Researcher: The target is the ATP-dependent Clp protease adaptor protein ClpS from Leptospiraceae: MTGAGVSQPSILEETEVRPRRNDGPWKVVLWDDDFHTYEYVIEMLMDVCQMPWEKAFQHAVEVDTKKKTIVFSGELEHAEFVHERILNYGPDPRMSSSKGSMTATLEQ

The starting binder is a nanobody: QLQLVESGGGLVQAGGSMRLSCAASGSIPRYSDGWHRQAPGKQRELVAAILGSLTHYDDSVKGRFTISRDNTKNTVYLQMNSLKVEDTAVYYCARWDYDDDGYDYWGQGTQVTVSS

Backbone model:
């Protein structure tokens, strides 16, 4: 009976979508640095987060003035995707001192 | 105090060209420039923006409009080619101040009317 060594998730367990409330919105936070220009931030956010120019510009201003900005809030899987894309976007070609991507954190 | 003054608008036939100018009086150290338009009964929309070497265009004008800047004259331009009746609107220039949490400066607007 038991222990046949086969463990399969049941369809009932996979239809259990709970608890999404406990998974809350996940946030991707972009952090300021001295190695990326406004142009980089705007271009990167429009590409990664699919946001319009005005919104991307406002985030660039916020990260410059307040050291951080929340660029995404939503489900974990999507937040992880956005987070990874930011970390892999690369250096700012406008700055020789830029050696890699900006810093972003995934926070709940 | 920064002031923006648009010029160059008017009446033009469809297919024609027109260049808008926006002269700034005054100076701020860090900014981005843009052109917006508002057609009758519609919300104001961004047409083009420029920040350093980065330009951005609304999909409806891409390939037809070009934003540029002459820093020696403190003037931003919008070259509009292959104009369509749908481009009829009041065009506003805007300058966004990075250092003042995105504070916007706006011109008074210039009318562009494209006739068929």
């Amino acid at each position: 009976m038991t222990g046949a060594g086969v463990s399969q998730p049941s369809i009932l367990e996979e239809t259990e979508v709970r608890p999404r409330r406990n998974d809350g919105p996940w946030k991707v936070v972009l952090w300021d640095d001295d190695f990326h220009t406004y142009e980089y931030v705007i271009e990167m956010l429009m590409d990664v987060c699919q946001m319009p120019w005005e919104k991307a510009f406002q985030h660039a201003v916020e990260v410059d003035t307040k050291k951080k900005t929340i660029v995404f809030s939503g489900e974990l899987e999507h937040a992880e995707f956005v987070h990874e894309r930011i970390l892999n976007y690369g250096p700012d070609p406008r700055m020789s001192s830029s050696k890699g991507s900006m810093t972003a954190t995934l926070e709940q | 105090q920064l002031q923006l003054v648009e010029s160059g608008g008017g009446l033009v036939q469809a297919g024609g060209s027109m260049r808008l100018s926006c002269a700034a009086s005054g100076s701020i150290p860090r900014y981005s420039d843009g052109w917006h338009r508002q057609a009758p009964g519609k919300q104001r929309e961004l047409v083009a923006a420029i920040l350093g070497s980065l330009t951005h265009y609304d999909d409806s004008v891409k390939g037809r409009f070009t934003i540029s800047r002459d820093n020696t004259k403190n003037t931003v331009y919008l070259q509009m080619n292959s104009l369509k009746v749908e481009d009829t609107a009041v065009y506003y220039c805007a300058r966004w101040d990075y250092d003042d949490d995105g504070y916007d400066y706006w011109g008074q607007g210039t009318q562009v009317t494209v006739s068929s």

How does it sit on the target?

Modeller: Every structure and outcome here is predicted; none comes from measurement. Numbering runs sequentially along each chain, not by an antibody scheme.

The nanobody covers a helical surface around the target's W53 and F57. Binder framework residue L46 and CDR2 residues A49, L51, L54 and H56 surround target W53. Binder S32 in CDR1 and Y98 in CDR3 lie against target F57, and binder W96 spans both rings. Binder R30 forms a salt bridge with target D64.

Researcher: Does R30S/H56W strengthen the binder's hold?

Modeller: No, predicted binding gets far weaker. The edits remove the arginine that pairs with target D64 and enlarge the ring against target M46 and W53. No reliable pose emerges, so the blame cannot be divided.

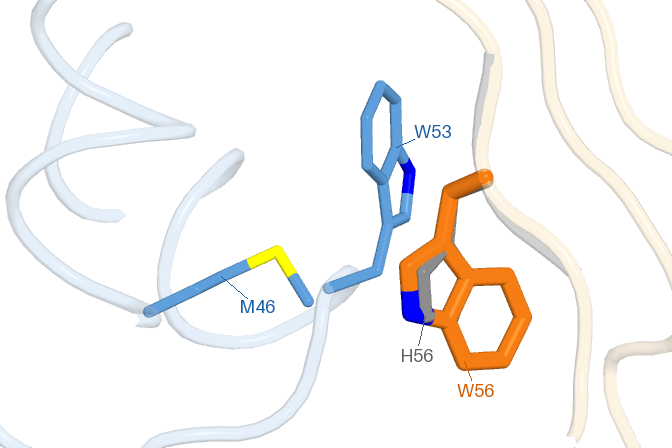
H56W, laid onto the parent's pose beside target M46 and W53, with the old side chain gray, the new one orange and target residues blue. Each close-up shows one of several predicted models, with close polar atoms joined by dashes; the description keeps to bonds found in a majority of the models.

Researcher: Up, down or flat: how does S32A affect binding?

Modeller: Up, in the prediction, and this mutant becomes the parent. Serine touches target F57, while alanine touches W53 too, so a methyl probably suits these rings better than a hydroxyl. Elsewhere, binder L51 and L54 leave target W53, and binder S53 gains hydrogen bonds to target E39 and R94.

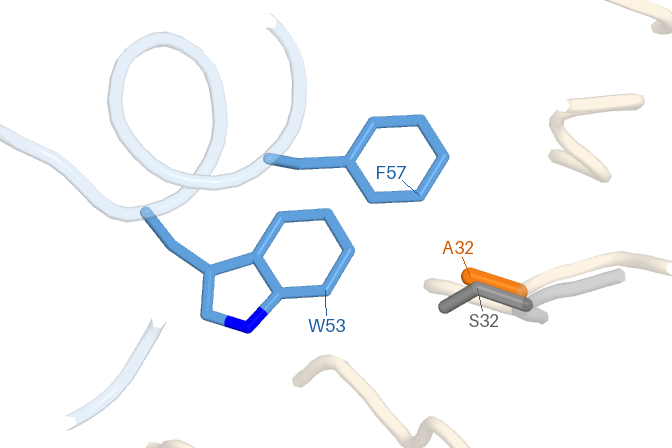
S32A beside target W53 and F57.

Researcher: Is R30G worth pursuing for binding?

Modeller: No, it is predicted to bind worse. Glycine cannot replace the salt bridge to target D64, and binder A32 also loses target W53. The charge pair seems useful, though glycine may loosen CDR1 as well.

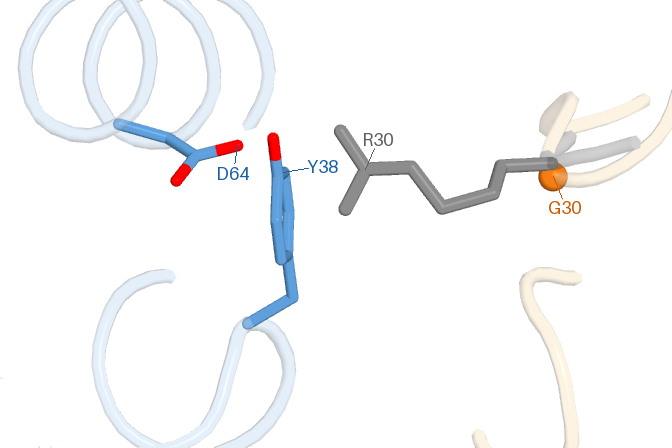
R30G with target Y38 and D64.

Researcher: Does L51R/H56D make it bind better?

Modeller: No, modelled binding is far worse, with no dependable pose. In the parent, binder L51 lies against target Y38, E39 and F57, and binder H56 against target M46 and W53. Burying charges on that largely nonpolar surface is probably costly.

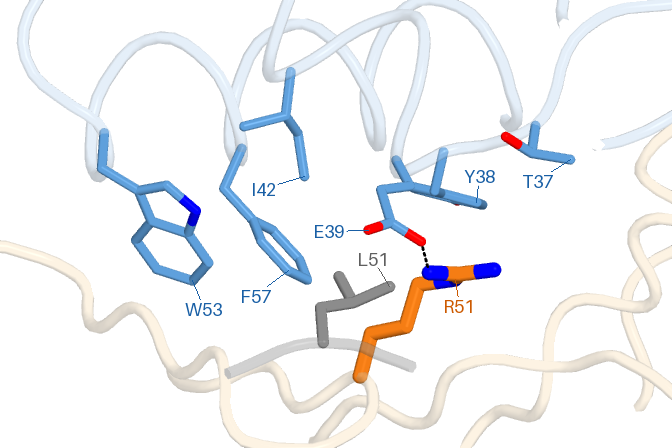
L51R among target T37, Y38, E39, I42, W53 and F57.

Researcher: Does A32E strengthen binding?

Modeller: No, it is computed to be far weaker, and the binder cannot be placed reliably. Alanine fits against target W53 and F57, where glutamate is probably too long and too polar.

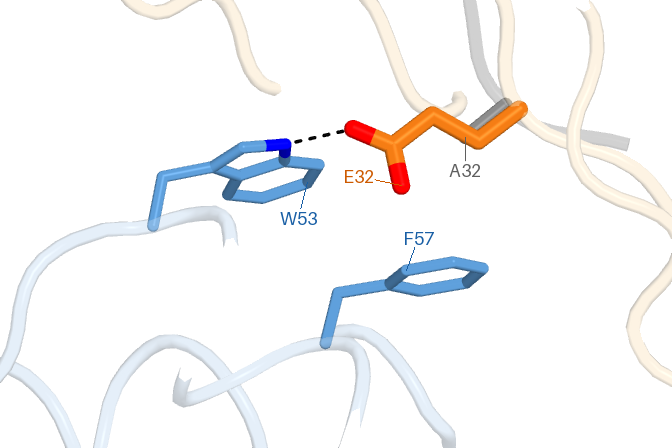
A32E beside target W53 and F57.

Researcher: Up, down or flat for D104V?

Modeller: Predicted binding goes up, and the edit joins the parent. It removes a negative charge from CDR3, but neither aspartate nor valine makes lasting contact with the target, so contacts don't explain the gain.

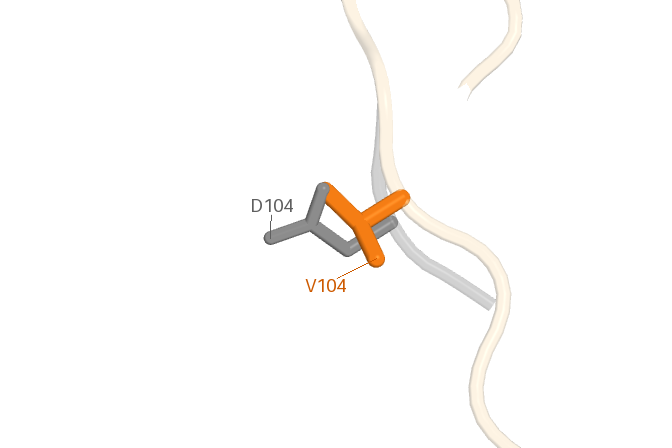
D104V, with no target residue close enough to draw.

Researcher: Is A49G worth pursuing?

Modeller: No, it is expected to bind far worse. Alanine's methyl rests on target W53, and glycine loses that contact. Binder S53 also loses its hydrogen bonds, although binder A32 gains contact with target F57. The methyl may help hold CDR2 in place.

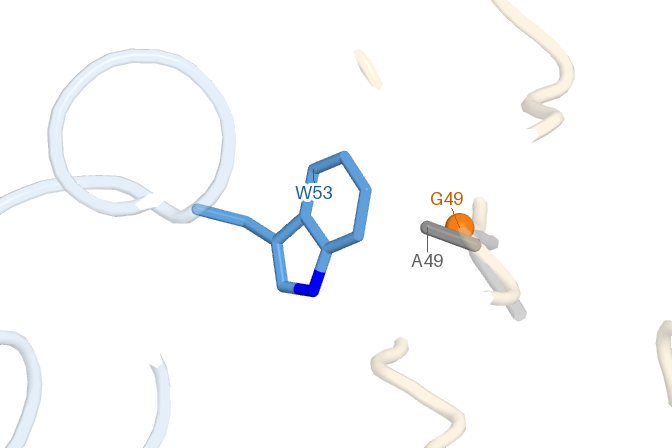
A49G beside target W53.

Researcher: Does S53H improve binding?

Modeller: No, the prediction is worse. The binder's serine makes a backbone hydrogen bond to target E39 and another hydrogen bond to target R94. Histidine only grazes E39, perhaps because its ring cannot fit the same geometry.

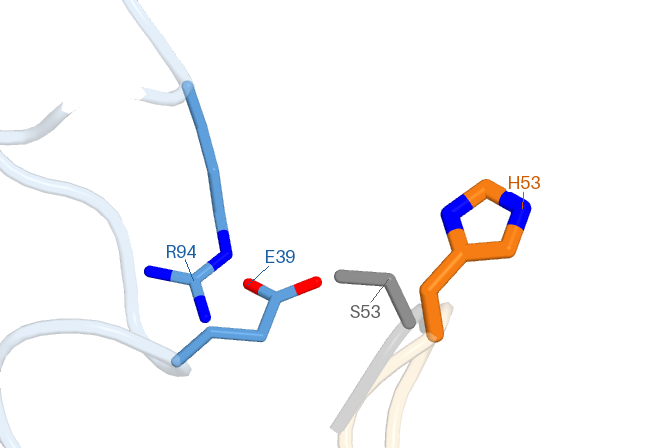
S53H with target E39 and R94.

Researcher: Does S53G/L54V tighten the hold?

Modeller: No, modelled binding weakens. Glycine gives up the serine's hydrogen bonds. Leucine reaches target E39, I42 and E43, whereas the shorter valine keeps only E39, and binder H56 loses target M46. Either edit could be responsible.

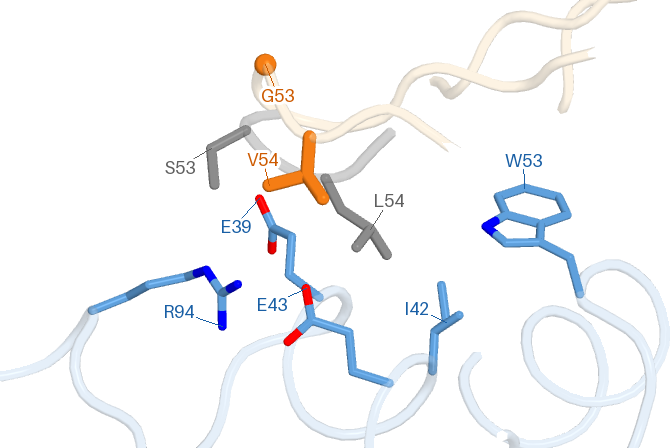
S53G/L54V with target E39, I42, E43, W53 and R94.

Researcher: Which way does A49M move binding?

Modeller: Far down, by prediction. Methionine touches target W53 just as alanine does, so the contacts alone don't explain it. Since glycine also fares badly, the space is probably about right for a methyl.

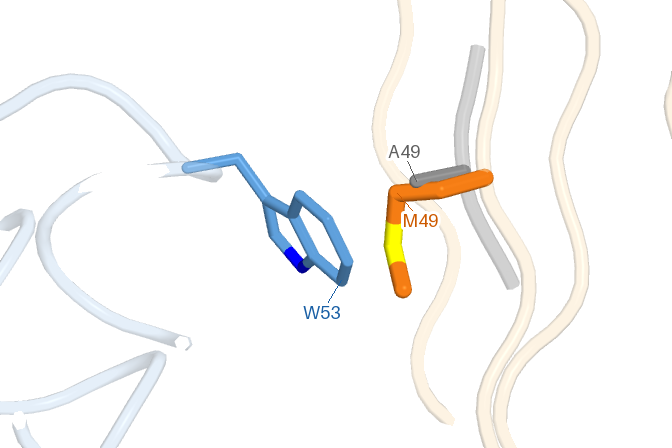
A49M beside target W53.

Researcher: Is H56W worth pursuing by itself?

Modeller: No, its computed binding is worse. Both rings lie against target M46 and W53. Tryptophan gains no new partner, and its bulk may crowd this part of CDR2.

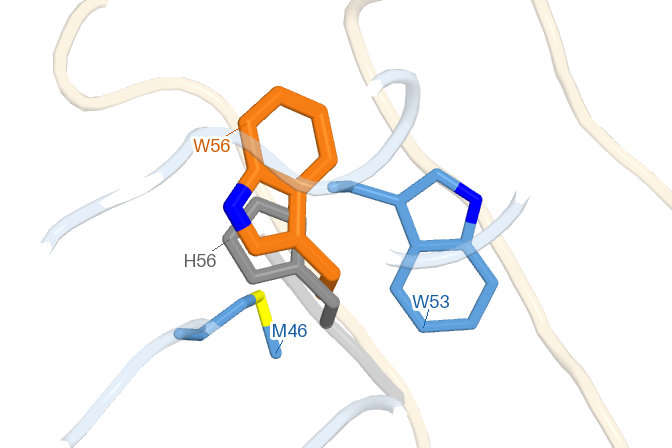
H56W beside target M46 and W53.

Researcher: Does H56N/G102I make it bind better?

Modeller: Yes, predicted binding goes up, and both edits enter the parent. Asparagine keeps histidine's contacts with target M46 and W53. In CDR3, glycine only brushes target F57 and V61, while isoleucine settles against both and Q58. Binder A32 also picks up target F57, and binder Y98 target V61. The added nonpolar surface is a plausible cause, but neither edit is tested alone.

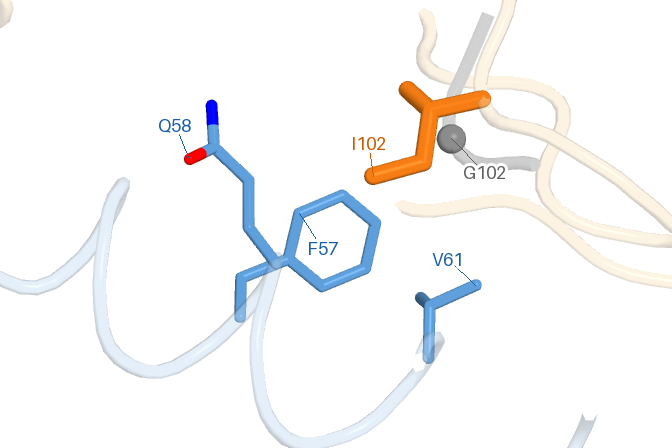
G102I with target F57, Q58 and V61.

Researcher: Does L51N strengthen the hold?

Modeller: No, expected binding is far weaker, with no trustworthy pose. Asparagine is close to leucine in size but polar, which suggests that the site against target Y38, E39 and F57 needs a hydrophobic side chain.

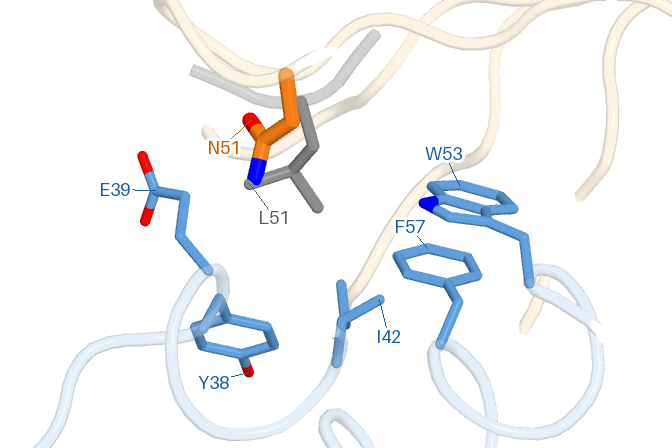
L51N, laid onto the parent's pose, among target Y38, E39, I42, W53 and F57.

Researcher: Up, down or flat for L51Y?

Modeller: Down, as modelled, and the binder sits differently. Tyrosine keeps target Y38 but trades E39 and F57 for V61, D64 and T65, with a hydrogen bond to D64. The larger ring may not fit leucine's place.

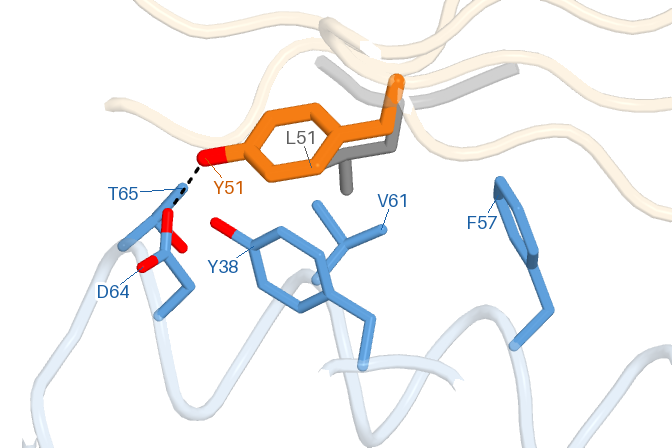
L51Y, with the parent laid onto the new pose, beside target Y38, F57, V61, D64 and T65.

Researcher: Is L51R/W96L worth pursuing?

Modeller: No, it is predicted to bind far worse, and its placement is uncertain. A charge replaces the leucine beside target Y38 and F57, while the ring spanning target W53 and F57 disappears. Both changes could disrupt nonpolar packing.

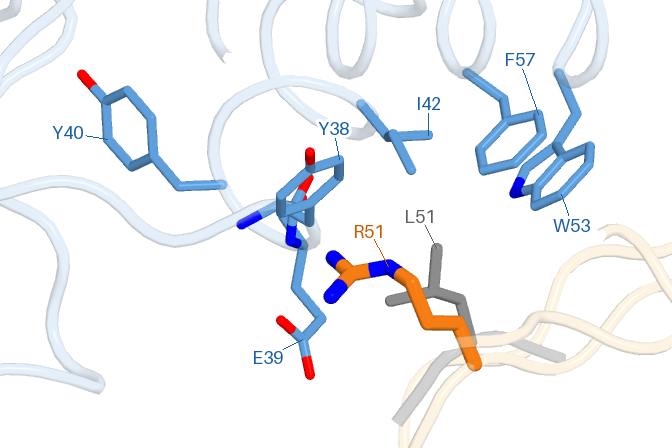
L51R, laid onto the parent's pose, among target Y38, E39, Y40, I42, W53 and F57.

Researcher: Does L51F/N56S improve binding?

Modeller: No, computed binding is worse. Phenylalanine keeps leucine's partners, while serine keeps target W53 but loses M46. A new hydrogen bond from binder H36 to target E54 doesn't compensate. Either the ring's bulk or serine's short reach could be the cost.

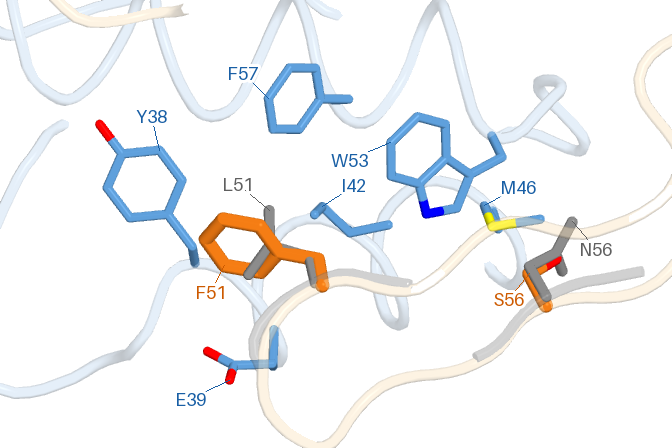
L51F/N56S with target Y38, E39, I42, M46, W53 and F57.

Researcher: Does L51I strengthen binding?

Modeller: No, predicted binding stays roughly where it is, and the parent keeps leucine. Isoleucine retains target Y38 and F57 and exchanges E39 for I42. A similarly sized aliphatic side chain apparently does the same job.

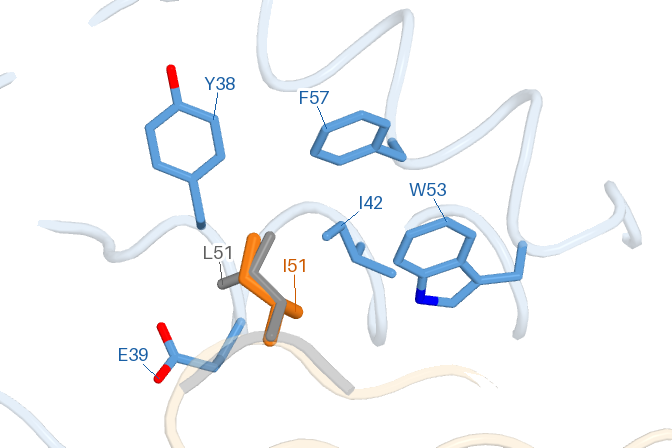
L51I among target Y38, E39, I42, W53 and F57.

Researcher: Up, down or flat for W96L alone?

Modeller: Far down, in the prediction. Leucine keeps target F57 but no longer reaches W53, and binder I102 loses target F57 and Q58. Tryptophan's broad ring probably both bridges the target's aromatics and supports CDR3.

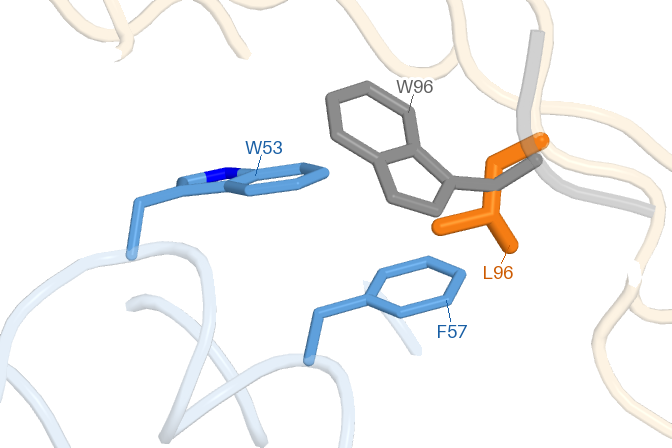
W96L beside target W53 and F57.

Researcher: Which design is best overall?

Modeller: The one carrying S32A/H56N/G102I/D104V, predicted to bind far better than the start, with a confidently modelled interface: QLQLVESGGGLVQAGGSMRLSCAASGSIPRYADGWHRQAPGKQRELVAAILGSLTNYDDSVKGRFTISRDNTKNTVYLQMNSLKVEDTAVYYCARWDYDDDIYVYWGQGTQVTVSS

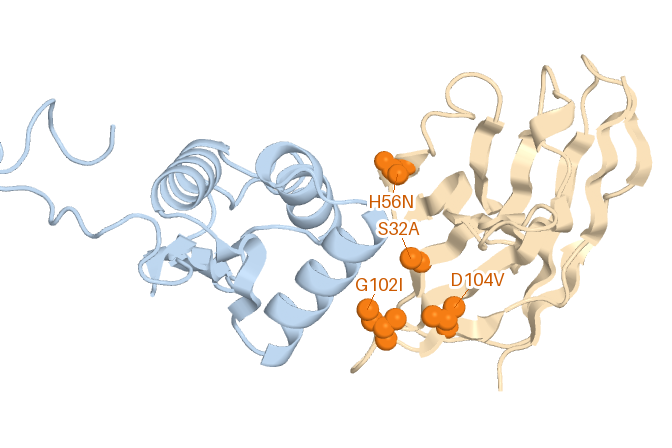
The final complex, with the target pale blue, the binder pale orange and side chains that differ from the start as orange spheres.

Researcher: What does this target want from a binder?

Modeller: The predictions favor closely fitted nonpolar packing around target Y38, W53 and F57. On the binder, that means tryptophan at 96, leucine or isoleucine at 51, and alanine at 32 and 49. Binder L46, L54 and Y98 add to the interface, though none is varied alone. Binder N56 and I102 are favored as a pair, and V104 for reasons the contacts don't show.

Around that core, the predictions favor keeping binder R30 paired with target D64, and binder S53 hydrogen-bonded to target E39 and R94. On the binder they disfavor glutamate at 32, polar or charged side chains at 51, bulkier replacements at 49, 51, 53 and 56, and trimming R30, A49 or W96.